Researcher: The target is an RQC domain-containing protein.

Target sequence: MNRQNKTFTFNSGYFKILHVVDNLNQNGDYPLPQGVYKILKGIVDEETKKYQDLETFGCLISYSSKKVSRYVTMLIRHEYLKKIYDPNTDDLYLQITPIGSRILNKYLKNRRSTFQKKNILKKKTIVHLSNE

Starting minibinder sequence: MSEKRTLIVKFEAEINGKDFPIEAEFEIEGDDYPAYFDVEGATEDDRDDIILFIQENYDEITDVN

Modelled complex:
């Protein structure tokens, strides 16, 4: 497979996670992956109650915390997120990168512009499934 | 060490009444993966619509059952 001329992207779940991190970062909060999971799940507690009005609150209720952690790892691998070490808590917190912000904003703009357009998947065929 | 798999899917995306033949490659690590694709003759505006199509229809495109 020649990848030089191919377009790369992620599924929408990655962008929802990225959006949660961006929302929190803009409010001066840098979450752990569990904090992202709580927002996506719509769990209300002392830490999340101020975020109940976010569009992203409760937007991915089907994702397990393990799945969210895997997605976060992939976003870091592609440099859309980075970890920030806090020596006071000895934890690694999440921050959106400039590249992540640009990709997120592109996704959000595209979603807004196609909101009422009709999109149909047709003639699907599985061509290949193998181990690397 | 997690097992890596490659999934290649061909399909047609109908976007605003226009059909686009697409071949997309997904790298499966567990049950989550990115996509690579190519489509011949797409304009830049069409490319953005196709990207969003894949992003929003991911589960249906990658369903191998």
């Amino acid at each position: 497979m020649n990848r030089q001329n191919k377009t790369f992207t992620f599924n929408s779940g990655y962008f929802k996670i990225l959006h949660v991190v961006d929302n929190l970062n803009q409010n001066g909060d840098y979450p752990l992956p569990q904090g992202v999971y709580k927002i996506l799940k719509g769990i209300v507690d002392e830490e999340t109650k101020k975020y109940q009005d976010l569009e992203t609150f409760g937007c991915l209720i089907s994702y397990s915390s393990k799945k969210v952690s895997r997605y976060v790892t992939m976003l870091i691998r592609h440099e859309y997120l980075k970890k920030i070490y806090d020596p006071n808590t000895d934890d690694l917190y999440l921050q959106i990168t400039p590249i992540g912000s640009r990709i997120l904003n592109k996704y959000l703009k595209n979603r807004r512009s196609t909101f009422q357009k009709k999109n149909i998947l047709k003639k699907k065929t599985i061509v290949h499934l193998s181990n690397e | 060490m997690s097992e890596k798999r490659t999934l290649i899917v061909k399909f047609e995306a109908e976007i605003n009444g226009k059909d686009f033949p697409i071949e997309a490659e997904f790298e499966i690590e567990g049950d989550d993966y990115p996509a690579y694709f190519d489509v011949e003759g797409a304009t830049e505006d069409d490319r953005d619509d196709i990207i969003l199509f894949i992003q929003e229809n991911y589960d249906e495109i990658t369903d191998v059952n």

Modeller: Every structure and binding outcome discussed here is a computational prediction, not a measurement.

Researcher: Do the replacements T6K, Y36W and E56D reduce the binder's affinity for the target?

Modeller: Yes, predicted affinity falls sharply. In the parent, the best design so far, Thr6 pairs backbones with target Ser130, Tyr36 rests against target Arg3, Lys6 and Phe8, and Glu56 hydrogen-bonds to target Tyr107. The mutant cannot be placed reliably, so contacts offer no explanation.

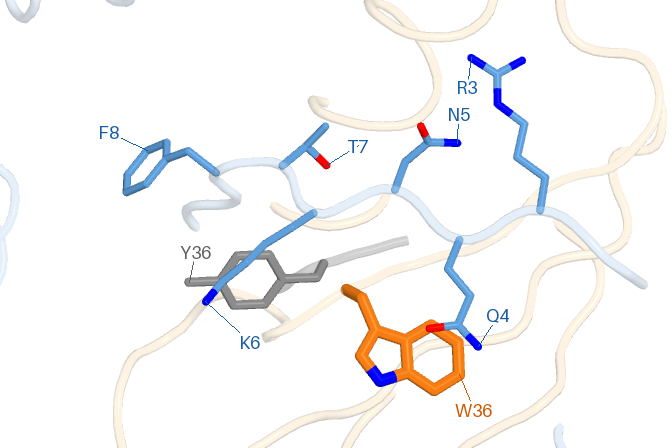
Y36W near target Arg3 to Phe8, with the old side chain gray, the new one orange and target residues blue. Throughout, dashed lines are the polar contacts of just the one model drawn; the text goes by what most predictions agree on, which may be fewer bonds.

Researcher: Rate I8F, E25D and D32E together as positive, negative or null for affinity.

Modeller: Null, by prediction, so the parent stays. Binder Phe8 keeps the backbone bonds to target Val127 and His128, and position 25 switches its salt bridge from target Arg3 to Lys6. Binder Glu32 loses aspartate's bridges to target Lys67 and Arg70, suggesting they are dispensable or compensated.

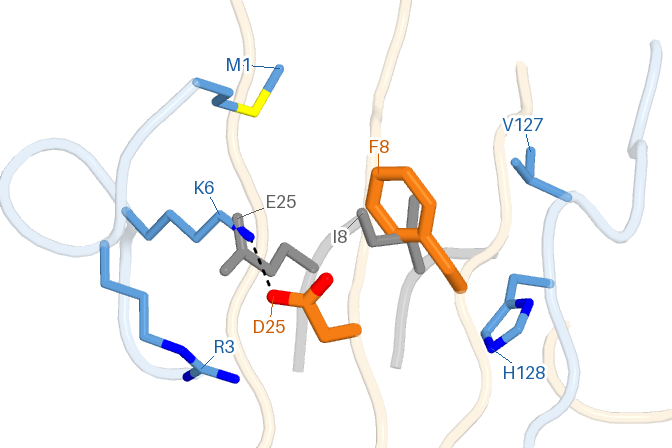
I8F and E25D with target Met1, Arg3, Lys6, Val127 and His128.

Researcher: Judge the E29P, Y36L, R47Y mutant: does binding drop?

Modeller: Yes, predicted binding drops steeply, and no dependable pose emerges. Binder Glu29 and Arg47 have little target contact in the parent. Losing Tyr36's ring against target Phe8 is one possible cause, but proline could also disturb the binder's fold.

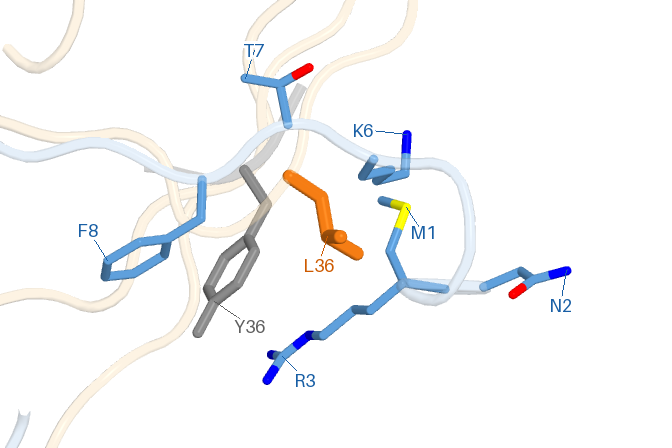
Y36L laid onto the parent's pose, near target Arg3, Lys6 and Phe8.

Researcher: Would you expect R5K and E14Y to destabilise the complex?

Modeller: No, the complex is predicted to be stabilised, and this mutant becomes the parent. Binder Lys5 still lies against target Leu129. Binder Tyr14 gives up a salt bridge to target Lys122 but keeps its backbone bond and packing with target Ile120. A ring may suit that nonpolar neighbour, though neither replacement is tested alone.

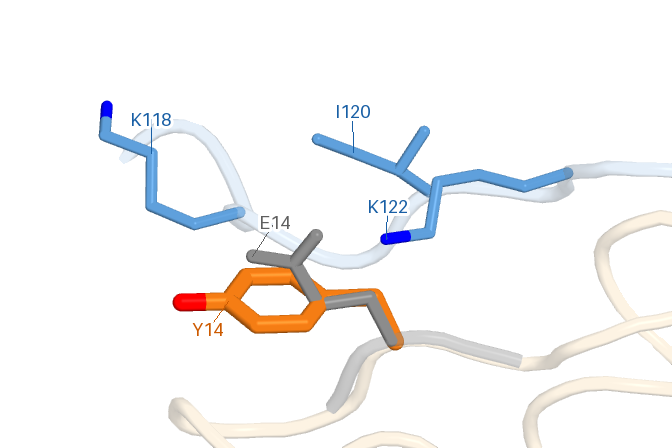
E14Y near target Lys118, Ile120 and Lys122, with the old binder laid onto the new pose.

Researcher: Do A35G and E40S reduce affinity?

Modeller: No, they raise predicted affinity, and both carry forward. Binder Gly35 keeps the backbone pairing with target Thr9 and adds a hydrogen bond to it, perhaps because glycine lets the strand settle closer. Position 40 has no lasting contact either way. Binder Phe26 also reaches target Thr9, and binder Arg47 bonds to target Asn5.

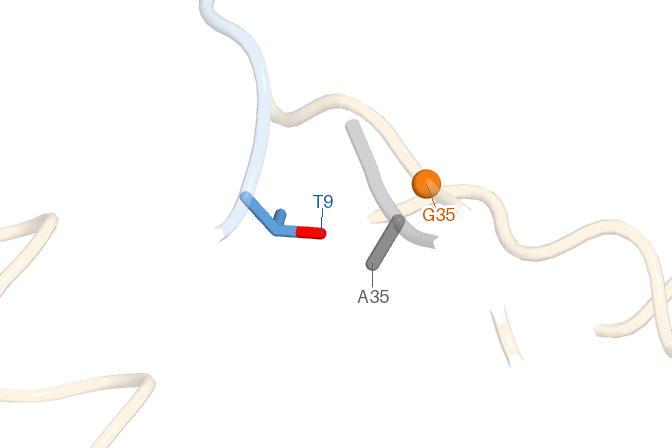
A35G beside target Thr9.

Researcher: How do you rate Y14E with D38P: positive, negative or null?

Modeller: Strongly negative for predicted affinity. Binder Glu14 regains its bridge to target Lys122, while position 38 shifts from target Lys6 to Met1. Proline lacks a backbone NH and may distort the binder's third strand, where Gly35 loses its added bond to target Thr9.

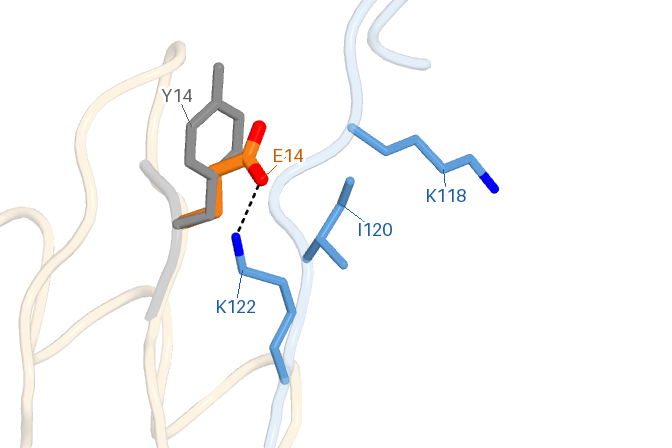
Y14E with target Lys118, Ile120 and Lys122.

Researcher: Judge Y33W, D38P and V64I: does binding drop?

Modeller: Yes, modelled binding drops a long way. Binder Trp33 gains contact with target Phe10 and Asn11, but Pro38 only grazes target Lys6, and position 64 loses target Ile126. Pro38 recurs in two poor mutants, making it a suspect without proving it responsible.

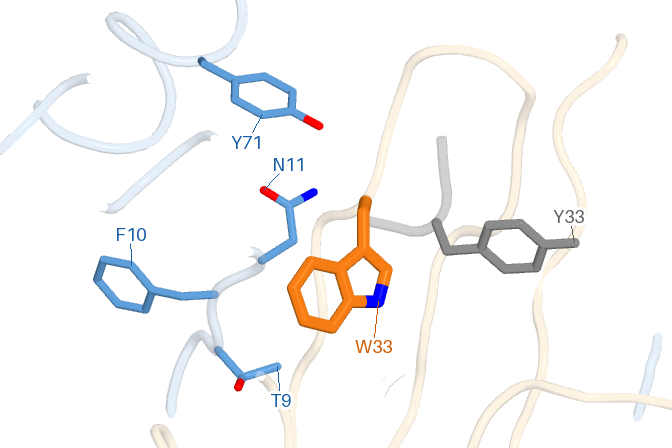
Y33W among target Thr9, Phe10, Asn11 and Tyr71.

Researcher: Would you expect N16Q and D49Q to destabilise the complex?

Modeller: Yes, severe destabilisation is predicted, with no trustworthy pose. In the parent, Asn16 only brushes target Asn119, whereas Asp49 forms a salt bridge with target Lys106. Neutral glutamine cannot supply that charge, which may contribute.

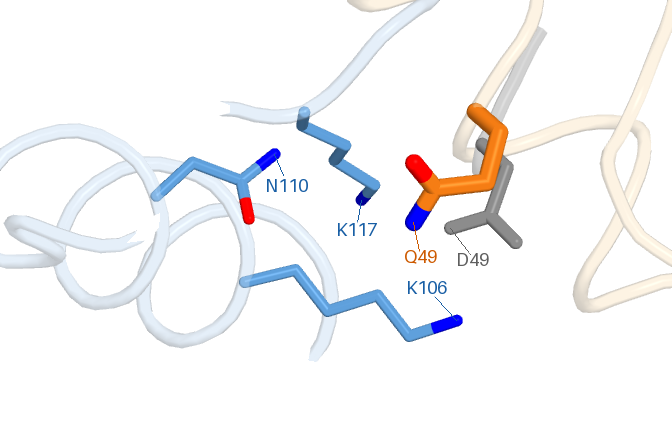
D49Q laid onto the parent's pose, near target Lys106, Asn110 and Lys117.

Researcher: Do F37L and Q55D reduce affinity?

Modeller: Yes, computed affinity is much lower. Binder Leu37 retains contact with target Thr7 and Thr9. Binder Asp55 stays against target Asn11 and Phe15 and now bonds to the backbone of target Ser12. These contacts explain little, although the smaller side chains may fill the space less well.

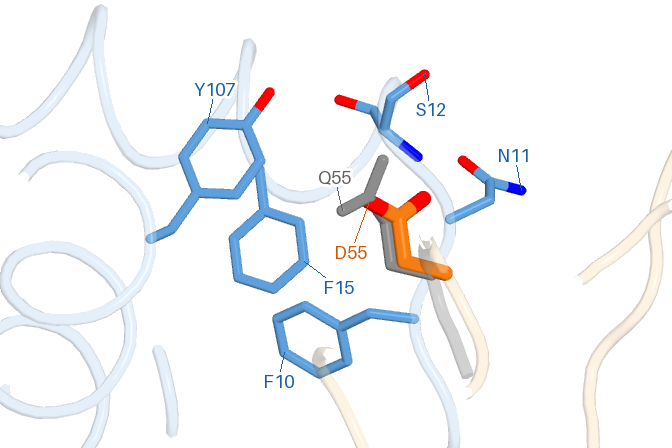
Q55D near target Asn11, Ser12, Phe15 and Tyr107.

Researcher: Rate D32A with Y58H for affinity.

Modeller: Negative, the prediction suggests. Binder Ala32 cannot make aspartate's bridges to target Lys67 and Arg70 or its hydrogen bond to target Tyr71. Binder His58 loses tyrosine's packing against target Phe10 and Asn11. Either the missing charge or the smaller ring could matter.

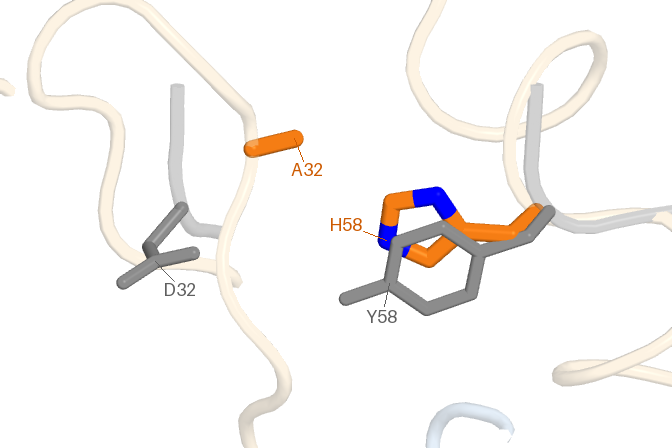
D32A and Y58H, with the old binder laid onto the new pose and no target residue close enough to draw.

Researcher: Judge the R47L, L52Y mutant: does binding drop?

Modeller: Yes, it is predicted to drop heavily. Binder Leu47 loses arginine's hydrogen bonds to target Asn5 and Thr7. Binder Leu52 nestles among target Phe15, Ile103, Lys106 and Tyr107, whereas tyrosine meets only target Tyr107 and Asn110, so it may be too bulky for that spot.

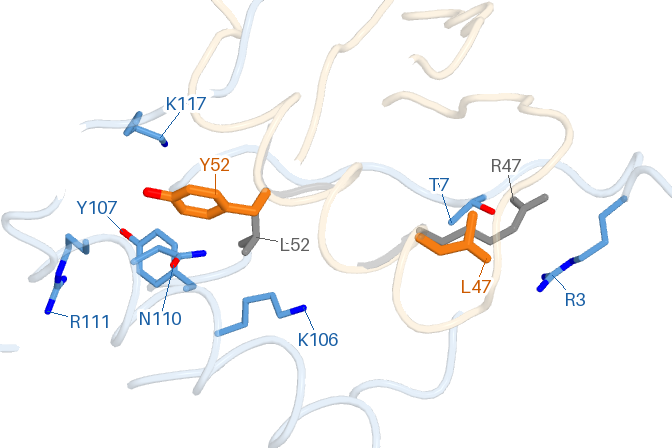
L52Y and R47L with target Thr7, Lys106, Tyr107 and Asn110.

Researcher: Would you expect E12D, D32N and D45V to destabilise the complex?

Modeller: Yes, the modelled complex is far less stable. Binder Asp12 keeps the bridge to target Lys123, but Asn32 loses those to target Lys67 and Arg70, and Val45 lets go of target Lys106. Removing acids opposite a basic surface plausibly hurts, even though binder Asp46 and Asp48 pick up that lysine.

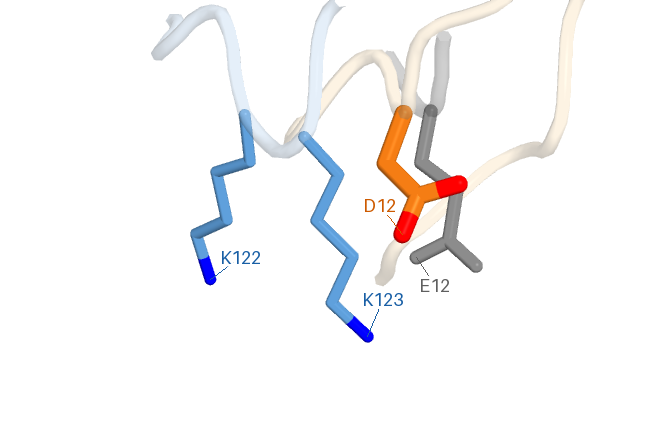
E12D beside target Lys122 and Lys123.

Researcher: Do Y36W and F37Y reduce affinity?

Modeller: Yes, they greatly reduce predicted affinity. Binder Trp36 still touches target Lys6, Phe8 and His78, but loses tyrosine's hydrogen bond to that histidine and its contact with target Thr7. Binder Tyr37 keeps phenylalanine's contacts. This strand may accommodate extra bulk poorly.

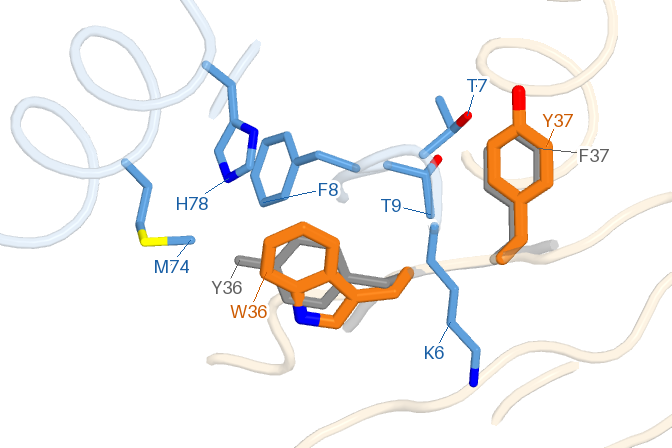
Y36W and F37Y with target Lys6 to Thr9, Met74 and His78.

Researcher: Are Y33F, D45N and I54R together positive, negative or null?

Modeller: Very negative for expected affinity, and the mutant's placement is uncertain. In the parent, Tyr33 has no stable contact, Asp45 bridges to target Lys106, and Ile54 sits against target Thr9. Losing the acid or putting a long cation at a packing position could be responsible.

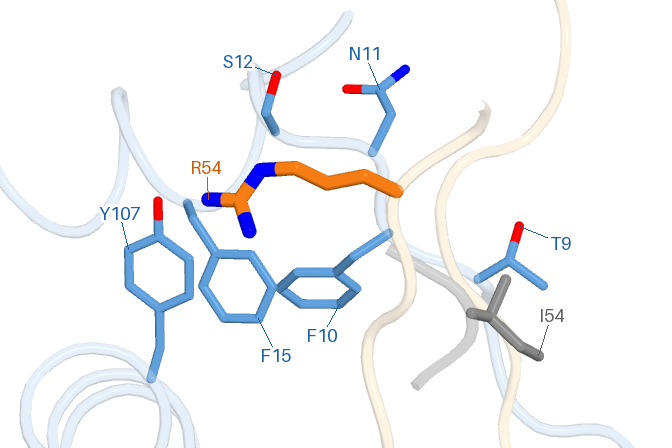
I54R laid onto the parent's pose, near target Thr9, Phe10, Asn11 and Phe15.

Researcher: Judge D19I with F37W: does binding drop?

Modeller: Yes, predicted binding drops. Binder Ile19 forfeits a salt bridge to target Lys122. Binder Trp37 preserves the contacts with target Thr7 and Thr9, so the lost charge is the more visible explanation, though the larger ring may contribute.

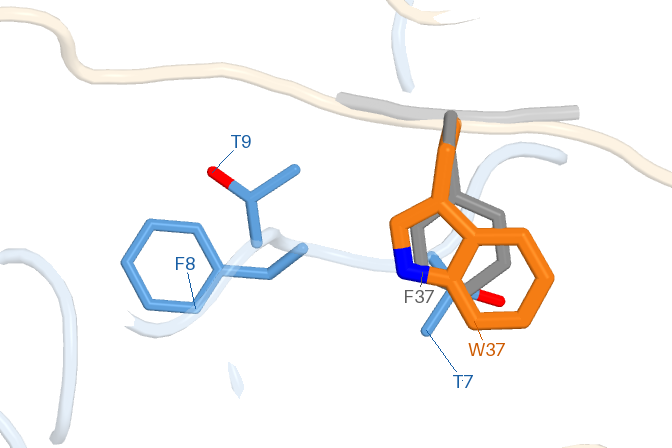
F37W against target Thr7, Phe8 and Thr9.

Researcher: Would you expect K5R and D63F to destabilise the complex?

Modeller: Yes, it is predicted to be less stable. Binder position 5 shifts from target Asn131 and Glu132, its neighbours in the current parent, to Leu129 and Asn131. Binder Phe63 keeps the backbone bond to target Lys124, but its ring gains no target contact. The contacts reveal no clear cause.

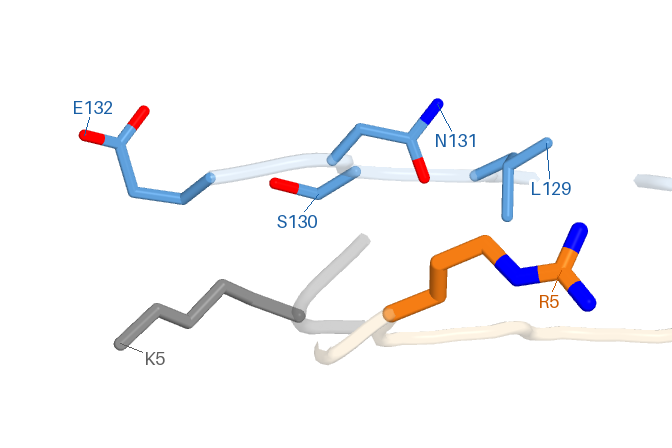
K5R alongside target Leu129 to Glu132.

Researcher: Do Y33W, R47K and Q55E reduce affinity?

Modeller: No, they raise predicted affinity, and all three are kept. Binder Trp33 lies against target Phe10 and Asn11, where tyrosine has no lasting contact. Binder Lys47 loses the hydrogen bonds to target Asn5 and Thr7, while Glu55 stays against target Asn11 and Phe15. The added aromatic packing may help, but Trp33 also appears in a poor mutant with D38P and V64I, so it guarantees nothing.

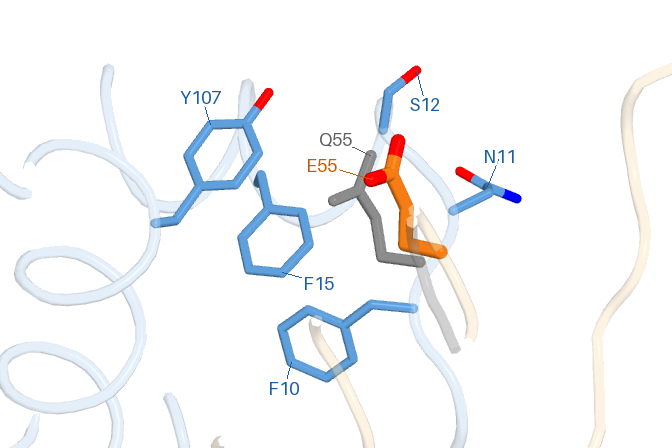
Q55E near target Asn11, Ser12, Phe15 and Tyr107.

Researcher: Which design is best overall?

Modeller: This last mutant, which is predicted to bind far better than the start. It carries R5K, E14Y, Y33W, A35G, E40S, R47K and Q55E.

Final sequence: MSEKKTLIVKFEAYINGKDFPIEAEFEIEGDDWPGYFDVSGATEDDKDDIILFIEENYDEITDVN

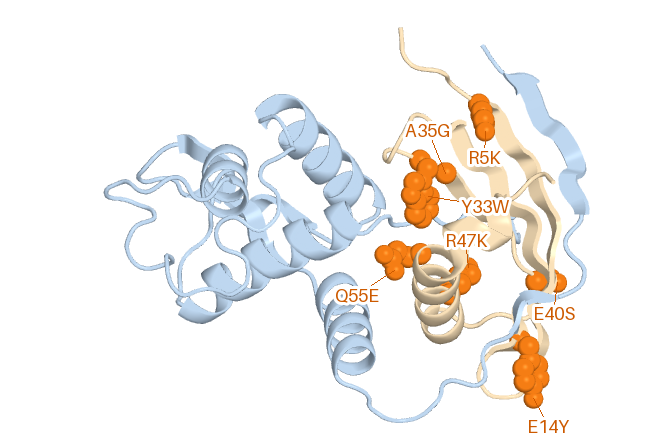
The final complex, with the target pale blue, the binder pale orange and side chains that differ from the start as orange spheres.

Researcher: What does this target want from a binder?

Modeller: The predictions favor backbone pairing along two target segments. Binder residues 4 to 14 follow target Glu132 back to Ile120, with nonpolar Leu7, Ile8, Val9 and Phe11 and aromatic Tyr14 supplying packing. The binder's third strand pairs with target Thr7 and Thr9, and does best with tiny Gly35, hydrogen-bonding Tyr36 and nonpolar Phe37, preceded by Trp33's broad ring on target Phe10.

On the binder's helix, they favor aliphatic side chains at 51, 52 and 54, and Phe53 against target Ile120 and Leu121. Position 55 takes a long polar side chain, glutamate or glutamine. Binder acids face the target's basic residues: 12 and 19 meet Lys123 and Lys122, 31 and 32 meet Lys67 and Arg70, and 45, 48 and 49 lie opposite Arg102 and Lys106.

The predictions disfavor mutants that put proline at binder position 38, replace Tyr36 or Phe37, enlarge Leu52 or Ile54, or neutralise the acids at 19, 32, 45 or 49. Because every mutant combines replacements, each single-position preference remains an inference.